Scientist: The target is a DUF98 domain-containing protein from Aquificota, possibly just one domain of it.

Its sequence is: MGIFIEDLLNFGNLIDAELEIRLTGEELGKAYPDLNFDIRDGILRILTRKKVLFMSKSQEIRLSDADCTVRKDRETSRQWAFFKMLSRDGLEQVQKLEGFSREGEYLGIDVMKAVVLTDTYEKIPRQFRDKLLISRCKIGRDYLSVFFRFEK

Our starting binder, a 90-residue minibinder, is: SERARRVRREFRRLIRALRALRRRLRRLIAAGATSEDRLVRIYFNAFQAVNRFLWDSRDSGALSEADIRELWSELEKIPELVLDFQRRNQ

Co-folded model of the target and the binder:
């Protein structure tokens, strides 16, 4: 649930709104330049190429937000979002890249590498940025929504 | 167009709401009737309201770059209050 303009003036009805930062496939590609991303109708696609003899073959991992989980690594402070894989063509290559991790049927992505490049993130005062925890992710029509809650 | 007029009305409402919010926060701080946690939560609610409005209005044609800068400028005055509160109460 978002916040409406009317609620801003009623400070007694404070709502724990989640801050939403939206990532396009292009923004993800800026964070991970060796990969191409396409977001369409609730599916996040990771596109790679693999050399097979004298040919180059396109490979595709398809991700859904079904049962998506988020986790903060205590040692590195890295924040992961885990997406269910609907296809795995290219997984062997992708799971070895920095910012990616495999846990069973799920592919973990360090989405913060893309979040920090957005104009929205740059508007957040620096002293508050360390307190943002990913609460959930949702794959939309043409963008990935990363929601944040504020850690006390 | 009608959408453009609605967006401009909402823009003016949001600017006024941010100014009124800033004045109310100043009063709460002066009266000692708030906490850092509450101020930060209010700020993030205001931030998300601006963020959502700009997203929803991005293809309307109703907002100039100057309008967008004005909206962010009004929002940015609120963290100044929060930071001042933090420093005084450390």
């Amino acid at each position: 649930m978002g916040i409406f303009i009317e609620d801003l003036l009623n400070f007694g009805n404070l709502i724990d709104a989640e801050l939403e930062i939206r990532l396009t496939g292009e923004e993800l590609g800026k964070a991970y330049p060796d990969l191409n991303f396409d977001i369409r109708d609730g599916i996040l696609r990771i596109l790679t190429r693999k050399k097979v003899l004298f040919m180059s073959k396109s490979q595709e991992i398809r991700l859904s937000d079904a049962d998506c989980t988020v986790r903060k690594d205590r040692e590195t402070s890295r924040q992961w979002a885990f997406f269910k894989m609907l296809s795995r063509d290219g997984l062997e290559q992708v799971q070895k890249l920095e910012g990616f991790s495999r846990e069973g049927e799920y592919l973990g992505i360090d989405v913060m590498k893309a979040v920090v490049l957005t104009d929205t993130y740059e508007k957040i005062p620096r002293q508050f940025r360390d307190k943002l925890l990913i609460s959930r992710c949702k794959i939309g029509r043409d963008y990935l929504s990363v929601f944040f809650r504020f850690e006390k | 167009s009608e959408r453009a007029r609605r967006v401009r009305r909402e823009f003016r409402r949001l600017i006024r709401a941010l100014r009124a919010l800033r004045r109310r926060l100043r009063r709460l701080i002066a009266a000692g009737a708030t906490s850092e946690d509450r101020l930060v939560r209010i700020y993030f609610n205001a931030f998300q309201a601006v963020n959502r409005f700009l997203w929803d209005s991005r293809d309307s044609g109703a907002l100039s770059e100057a309008d967008i800068r004005e909206l962010w400028s009004e929002l940015e005055k609120i963290p100044e209050l929060v930071l001042d509160f933090q420093r005084r109460n450390q």

Where does it sit?

Colleague: Across target helices, strands and loops, on a surface mixing hydrophobic and charged side chains. The binder's second helix makes most of the contacts. All structures here are predicted, and the binding outcomes are computed from their interfaces rather than measured.

Scientist: Each variant mutates the template, our best binder so far. First come tyrosine 43 to tryptophan, tryptophan 55 to histidine and leucine 83 to isoleucine. The old residues touch the target's Pro125 and Phe128, Arg22, and Gln127, respectively.

Colleague: Predicted binding is improved, making this the template. Trp43 additionally reaches the target's Ile124 and Phe150, His55 adds a hydrogen bond to its Glu20 backbone, and Ile83 keeps Gln127. The larger ring plausibly covers more hydrophobic surface, though no mutation is tested alone.

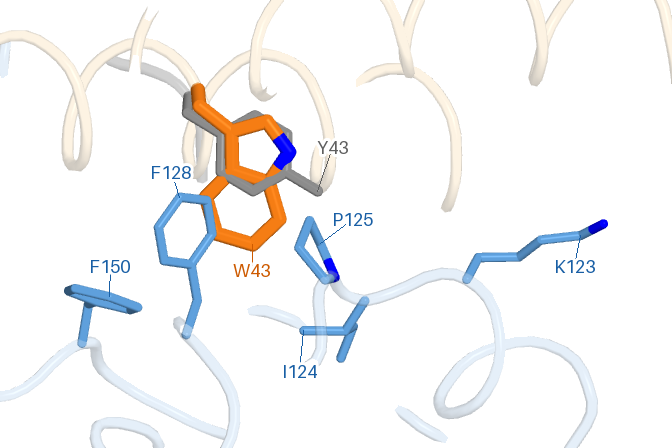
Tyrosine 43 to tryptophan near the target's Ile124, Pro125, Phe128 and Phe150, with the old side chain gray, the new orange and target residues blue. Dashes in these pictures mark polar contacts in a single prediction; the text follows the consensus of the predictions, so the two can differ.

Scientist: What about arginine 41 to glutamate, phenylalanine 53 to histidine and proline 79 to asparagine? They currently contact the target's Lys152, Ile3 and Pro125, respectively.

Colleague: That is expected to be a much weaker binder. Glu41 forms a salt bridge with Lys152 and Asn79 keeps Pro125, but His53 loses its contact and the binder shifts. Making two hydrophobic contacts polar may cost more than the charge pair returns.

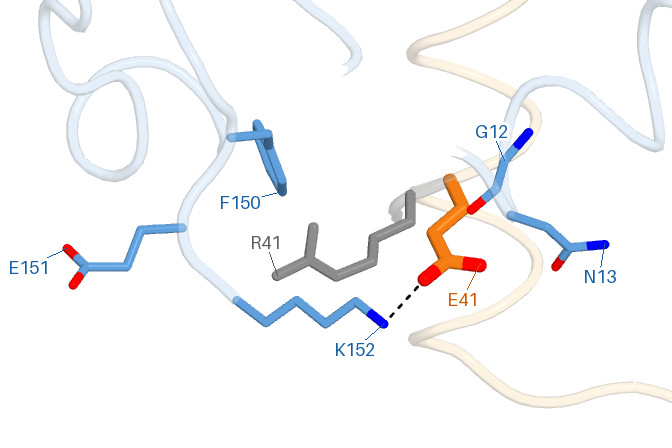
Arginine 41 to glutamate near the target's Phe150, Glu151 and Lys152.

Scientist: Next are leucine 28 to lysine and histidine 55 to glutamate. Leu28 rests on the target's Phe11, while His55 meets its Glu20 backbone and Arg22.

Colleague: Predicted binding is essentially unchanged, so the template stays. Lys28 has no lasting contact, and Glu55 trades the hydrogen bond for a salt bridge with Arg22. Gains and losses may cancel.

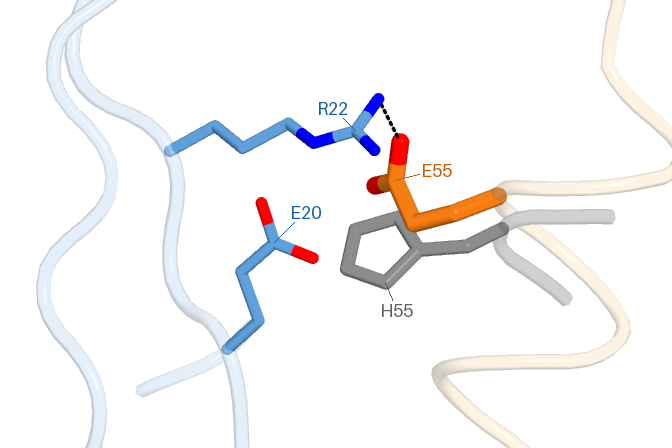
Histidine 55 to glutamate beside the target's Glu20 and Arg22.

Scientist: And valine 40 to alanine with asparagine 45 to valine? Both are in the second helix, Val40 against the target's Phe150 and Asn45 grazing its Leu8, Leu14, Ile15 and Ala17.

Colleague: The pair is predicted to stabilize the complex and is carried forward. Ala40 touches both Phe128 and Phe150, and Val45 meets the target's Phe11. Valine probably suits those nonpolar surroundings better than an amide, while alanine may let the helix settle closer.

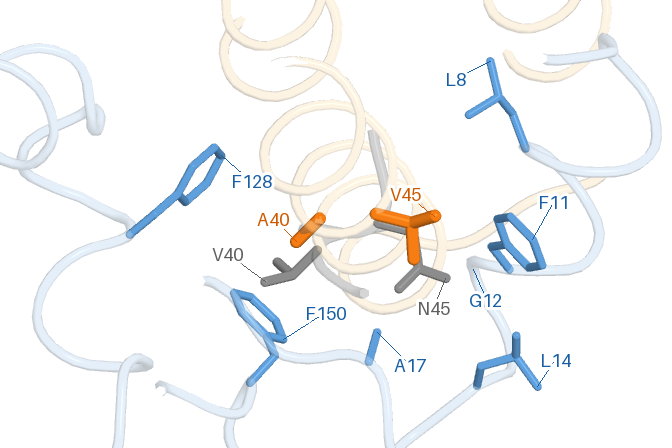
Asparagine 45 to valine and valine 40 to alanine, with the target's Leu8, Phe11, Leu14, Phe128 and Phe150.

Scientist: Consider tryptophan 43 to tyrosine, asparagine 51 to valine and histidine 55 to asparagine. Trp43 covers the target's Ile124, Pro125, Phe128 and Phe150. The other two hydrogen-bond to its Glu20 backbone, with Asn51 also touching Leu19 and His55 touching Arg22.

Colleague: Predicted binding is sharply reduced. Tyr43 loses Ile124 and Phe150, and both hydrogen bonds disappear, although Val51 adds the target's Thr120. Reduced ring coverage and lost backbone pairing could both contribute.

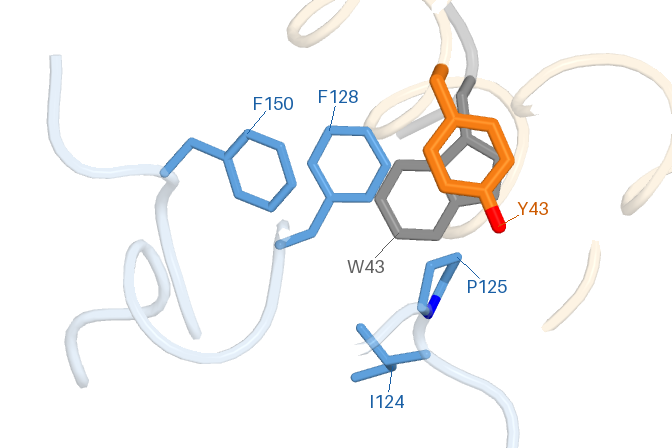
Tryptophan 43 to tyrosine against the target's Ile124, Pro125, Phe128 and Phe150.

Scientist: In the first helix, how do arginine 13 to asparagine and leucine 28 to methionine fare? Arg13 only brushes the target's Ile3, and Leu28 now has no consistent partner.

Colleague: They leave predicted binding about where it is, and neither is kept. Asn13 still skims Ile3 and Met28 finds no partner, suggesting both positions are peripheral.

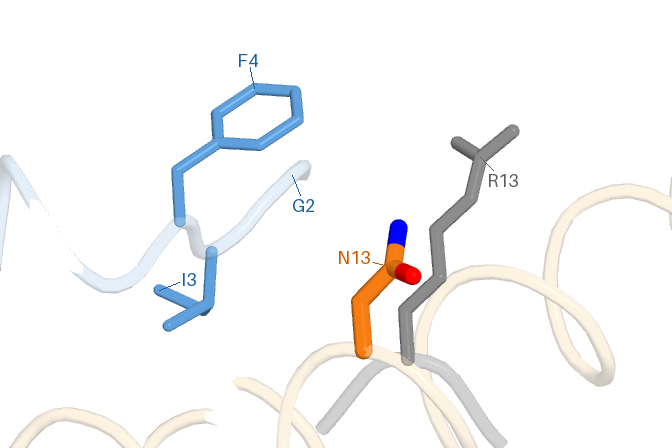
Arginine 13 to asparagine near the target's Gly2, Ile3 and Phe4.

Scientist: Suppose we take arginine 13 to tyrosine and phenylalanine 47 to tryptophan. Arg13 has that faint contact, while Phe47 sits among the target's Leu19, Thr120, Lys123 and Ile124.

Colleague: This is expected to hurt badly. No reliable binding arrangement emerges, so new contacts cannot be read. Tryptophan may be too bulky for that space, but Tyr13 cannot be excluded as a cause.

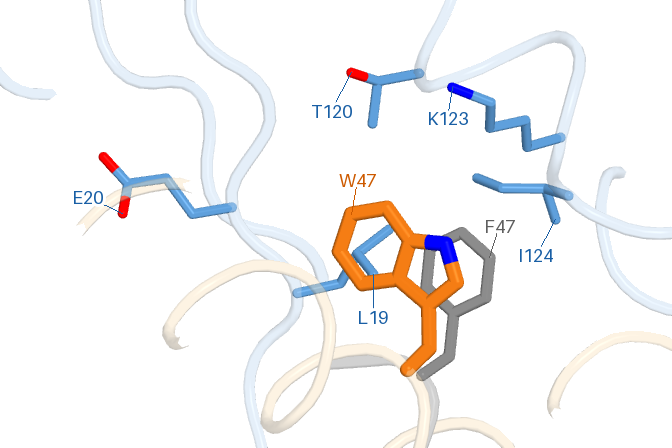
Phenylalanine 47 to tryptophan among the target's Leu19, Thr120, Lys123 and Ile124.

Scientist: How about glutamate 10 to valine and leucine 21 to lysine? Glu10 touches the target's Met1, and Leu21 its Leu8 and Leu9.

Colleague: They are predicted to destabilize the complex severely. Val10 meets the target's Ile5, Lys21 leaves the leucines for Phe11, and the binder's His55 loses its hydrogen bond. A charge facing that greasy patch is a plausible cause.

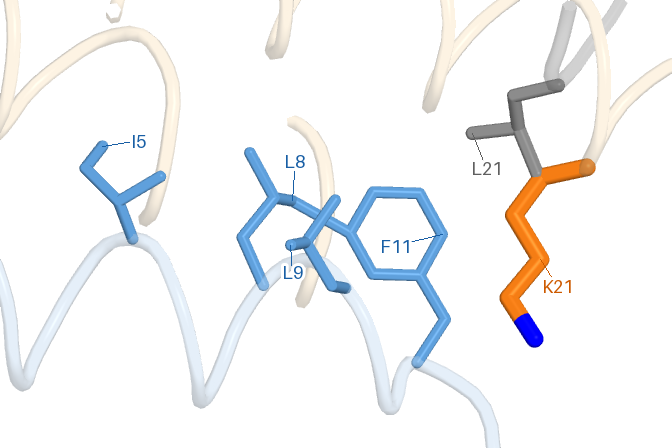
Leucine 21 to lysine near the target's Ile5, Leu8, Leu9 and Phe11.

Scientist: Now phenylalanine 47 to tyrosine and glutamine 48 to histidine. Phe47 occupies the same niche, and Gln48 lies against the target's Glu18 and Leu19.

Colleague: Predicted binding is greatly reduced, and the binder's placement is too uncertain to interpret. Both replacements of Phe47 add bulk and a polar group, suggesting a snug hydrophobic site, although His48 could also be responsible here.

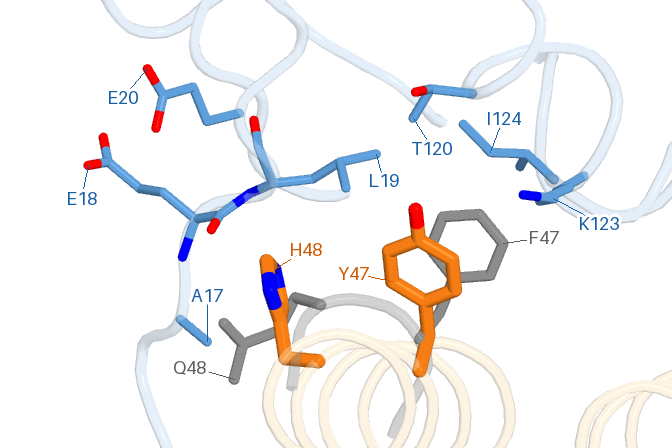
Phenylalanine 47 to tyrosine and glutamine 48 to histidine, with the target's Glu18, Leu19, Thr120 and Ile124.

Scientist: What of glutamine 48 to alanine and phenylalanine 53 to tryptophan? Gln48 has those same two contacts, and Phe53 no stable one.

Colleague: This variant is expected to be a stronger binder and becomes the template. Ala48 keeps Leu19, and Trp53 reaches the target's Met1. Alanine favors helices and may fit more easily against the strand, but the two effects cannot be separated.

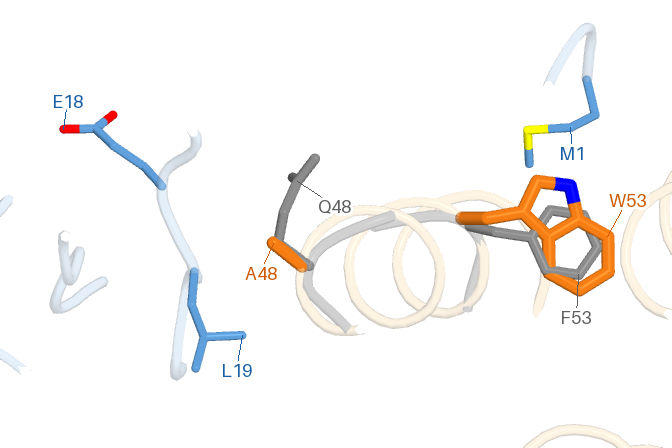
Glutamine 48 to alanine and phenylalanine 53 to tryptophan, with the target's Met1, Glu18 and Leu19.

Scientist: Take asparagine 51 to valine, tryptophan 72 to phenylalanine and proline 79 to alanine. Asn51 contacts the target's Leu19 and Glu20 backbone. In the third helix, Trp72 meets the target's Lys123 and Pro79 its Pro125.

Colleague: Together they are expected to help, and all are kept. Val51 gives up the hydrogen bond but lies against Leu19 and Thr120, Phe72 retains Lys123, and Ala79 just grazes Pro125 and Phe128. Hydrophobic packing and a more regular helix may contribute. Val51 also appears in an earlier, much poorer variant, so its companions evidently matter.

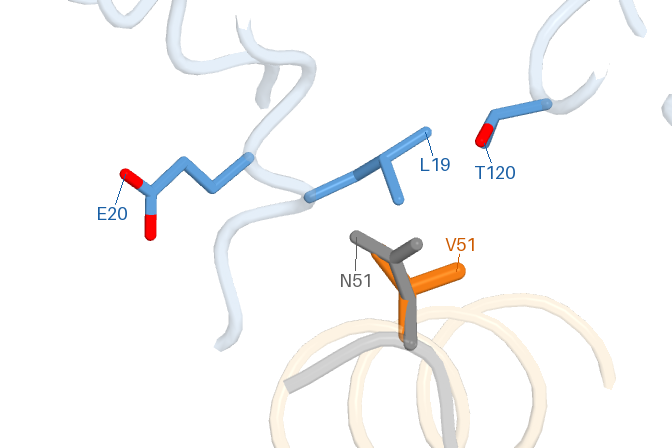
Asparagine 51 to valine beside the target's Leu19, Glu20 and Thr120.

Scientist: And arginine 13 to leucine with isoleucine 83 to glutamine? Arg13 now skims the target's Met1 and Gly2, and Ile83 leans on its Gln127.

Colleague: Predicted binding holds level, and so does the template. Leu13 makes no regular contact, while Gln83 keeps Gln127. That polar partner apparently accepts either kind of side chain.

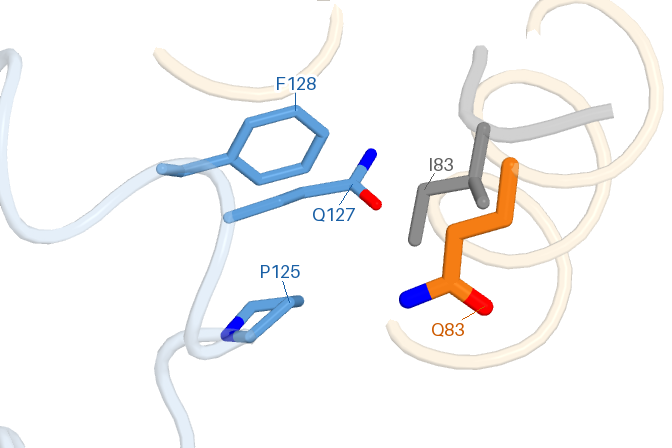
Isoleucine 83 to glutamine near the target's Pro125, Gln127 and Phe128.

Scientist: What happens with glutamate 10 to glutamine and alanine 20 to valine? Neither binder residue consistently touches the target at present.

Colleague: They are expected neither to help nor to hurt, so they are dropped. Gln10 brushes the target's Met1 and Val20 gains its Leu9, additions perhaps too marginal to matter.

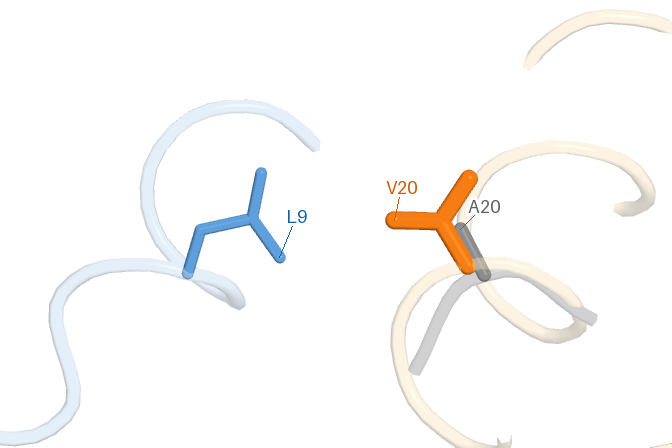
Alanine 20 to valine beside the target's Leu9.

Scientist: Then tryptophan 43 to tyrosine, tryptophan 53 to leucine and histidine 55 to asparagine? Trp43 covers the target's Ile124, Pro125 and Phe128, Trp53 currently has no firm contact, and His55 meets the target's Glu20 and Arg22.

Colleague: The complex is predicted to be destabilized. Tyr43 loses Ile124, while Leu53 touches the target's Met1 and Asn55 hydrogen-bonds to both Glu20 and Arg22. With backbone pairing preserved, the smaller ring at 43 looks suspect, though both tyrosine reversions come with Asn55.

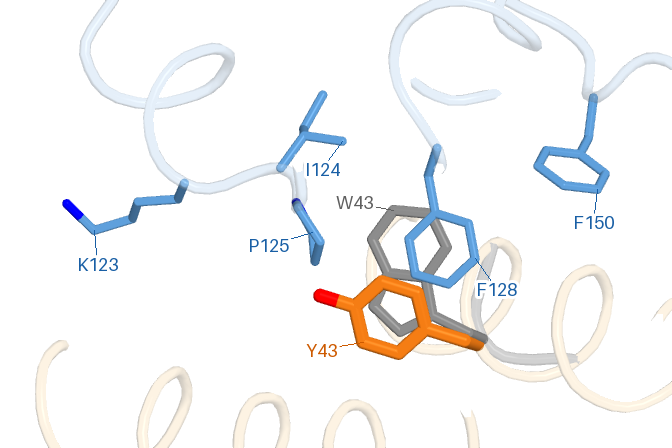
Tryptophan 43 to tyrosine near the target's Ile124, Pro125 and Phe128.

Scientist: How about arginine 24 to glutamine, aspartate 37 to glutamate and arginine 41 to lysine? Arg24 grazes the target's Leu9, Asp37 forms a salt bridge with its Lys152, and Arg41 hydrogen-bonds to its Phe150 backbone.

Colleague: Predicted binding is effectively unchanged, and the template stands. Gln24 rests on Leu9, Glu37 loses the salt bridge, and Lys41 switches to the target's Ile15 backbone. These polar contacts seem replaceable.

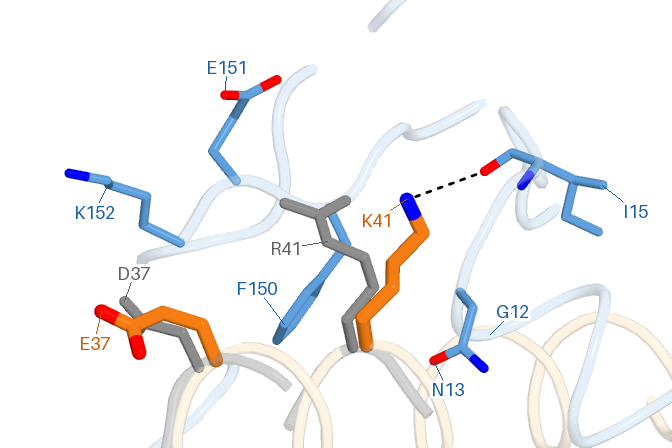
Arginine 41 to lysine and aspartate 37 to glutamate, with the target's Ile15, Phe150 and Lys152.

Scientist: Which design comes out best overall?

Colleague: The current template, expected to be a far stronger binder than the start, with a confidently predicted interface. It carries Ala40, Trp43, Val45, Ala48, Val51, Trp53, His55, Phe72, Ala79 and Ile83.

Its sequence is: SERARRVRREFRRLIRALRALRRRLRRLIAAGATSEDRLARIWFVAFAAVVRWLHDSRDSGALSEADIRELFSELEKIAELVIDFQRRNQ

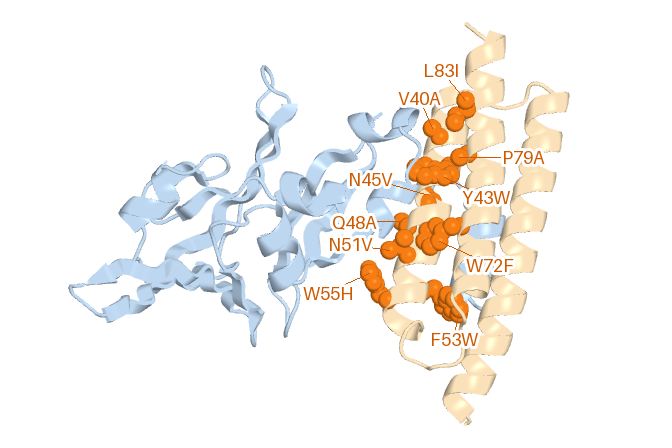
The whole final complex, target pale blue and binder pale orange, with side chains that differ from the start as orange spheres.

Scientist: So what does this target want?

Colleague: The predictions favor a largely hydrophobic second helix, although grouped mutations leave individual roles inferred. Its aromatic core is Trp43 over the target's Ile124, Pro125 and Phe128, the unmutated Phe44 against its Leu19, Leu132 and Phe150, and Phe47 between its Leu19 and Ile124. Around these, they favor alanine at binder positions 40 and 48, valine at 45 and 51, and histidine at 55 for the target's Glu20 backbone. Leu21 and Phe72 provide nonpolar support from the binder's other helices.

They disfavor a smaller ring at 43, a larger or more polar one at 47, charge at 21, and polar replacements at 53 and 79 together. A new salt bridge alone is no reason to expect stronger binding.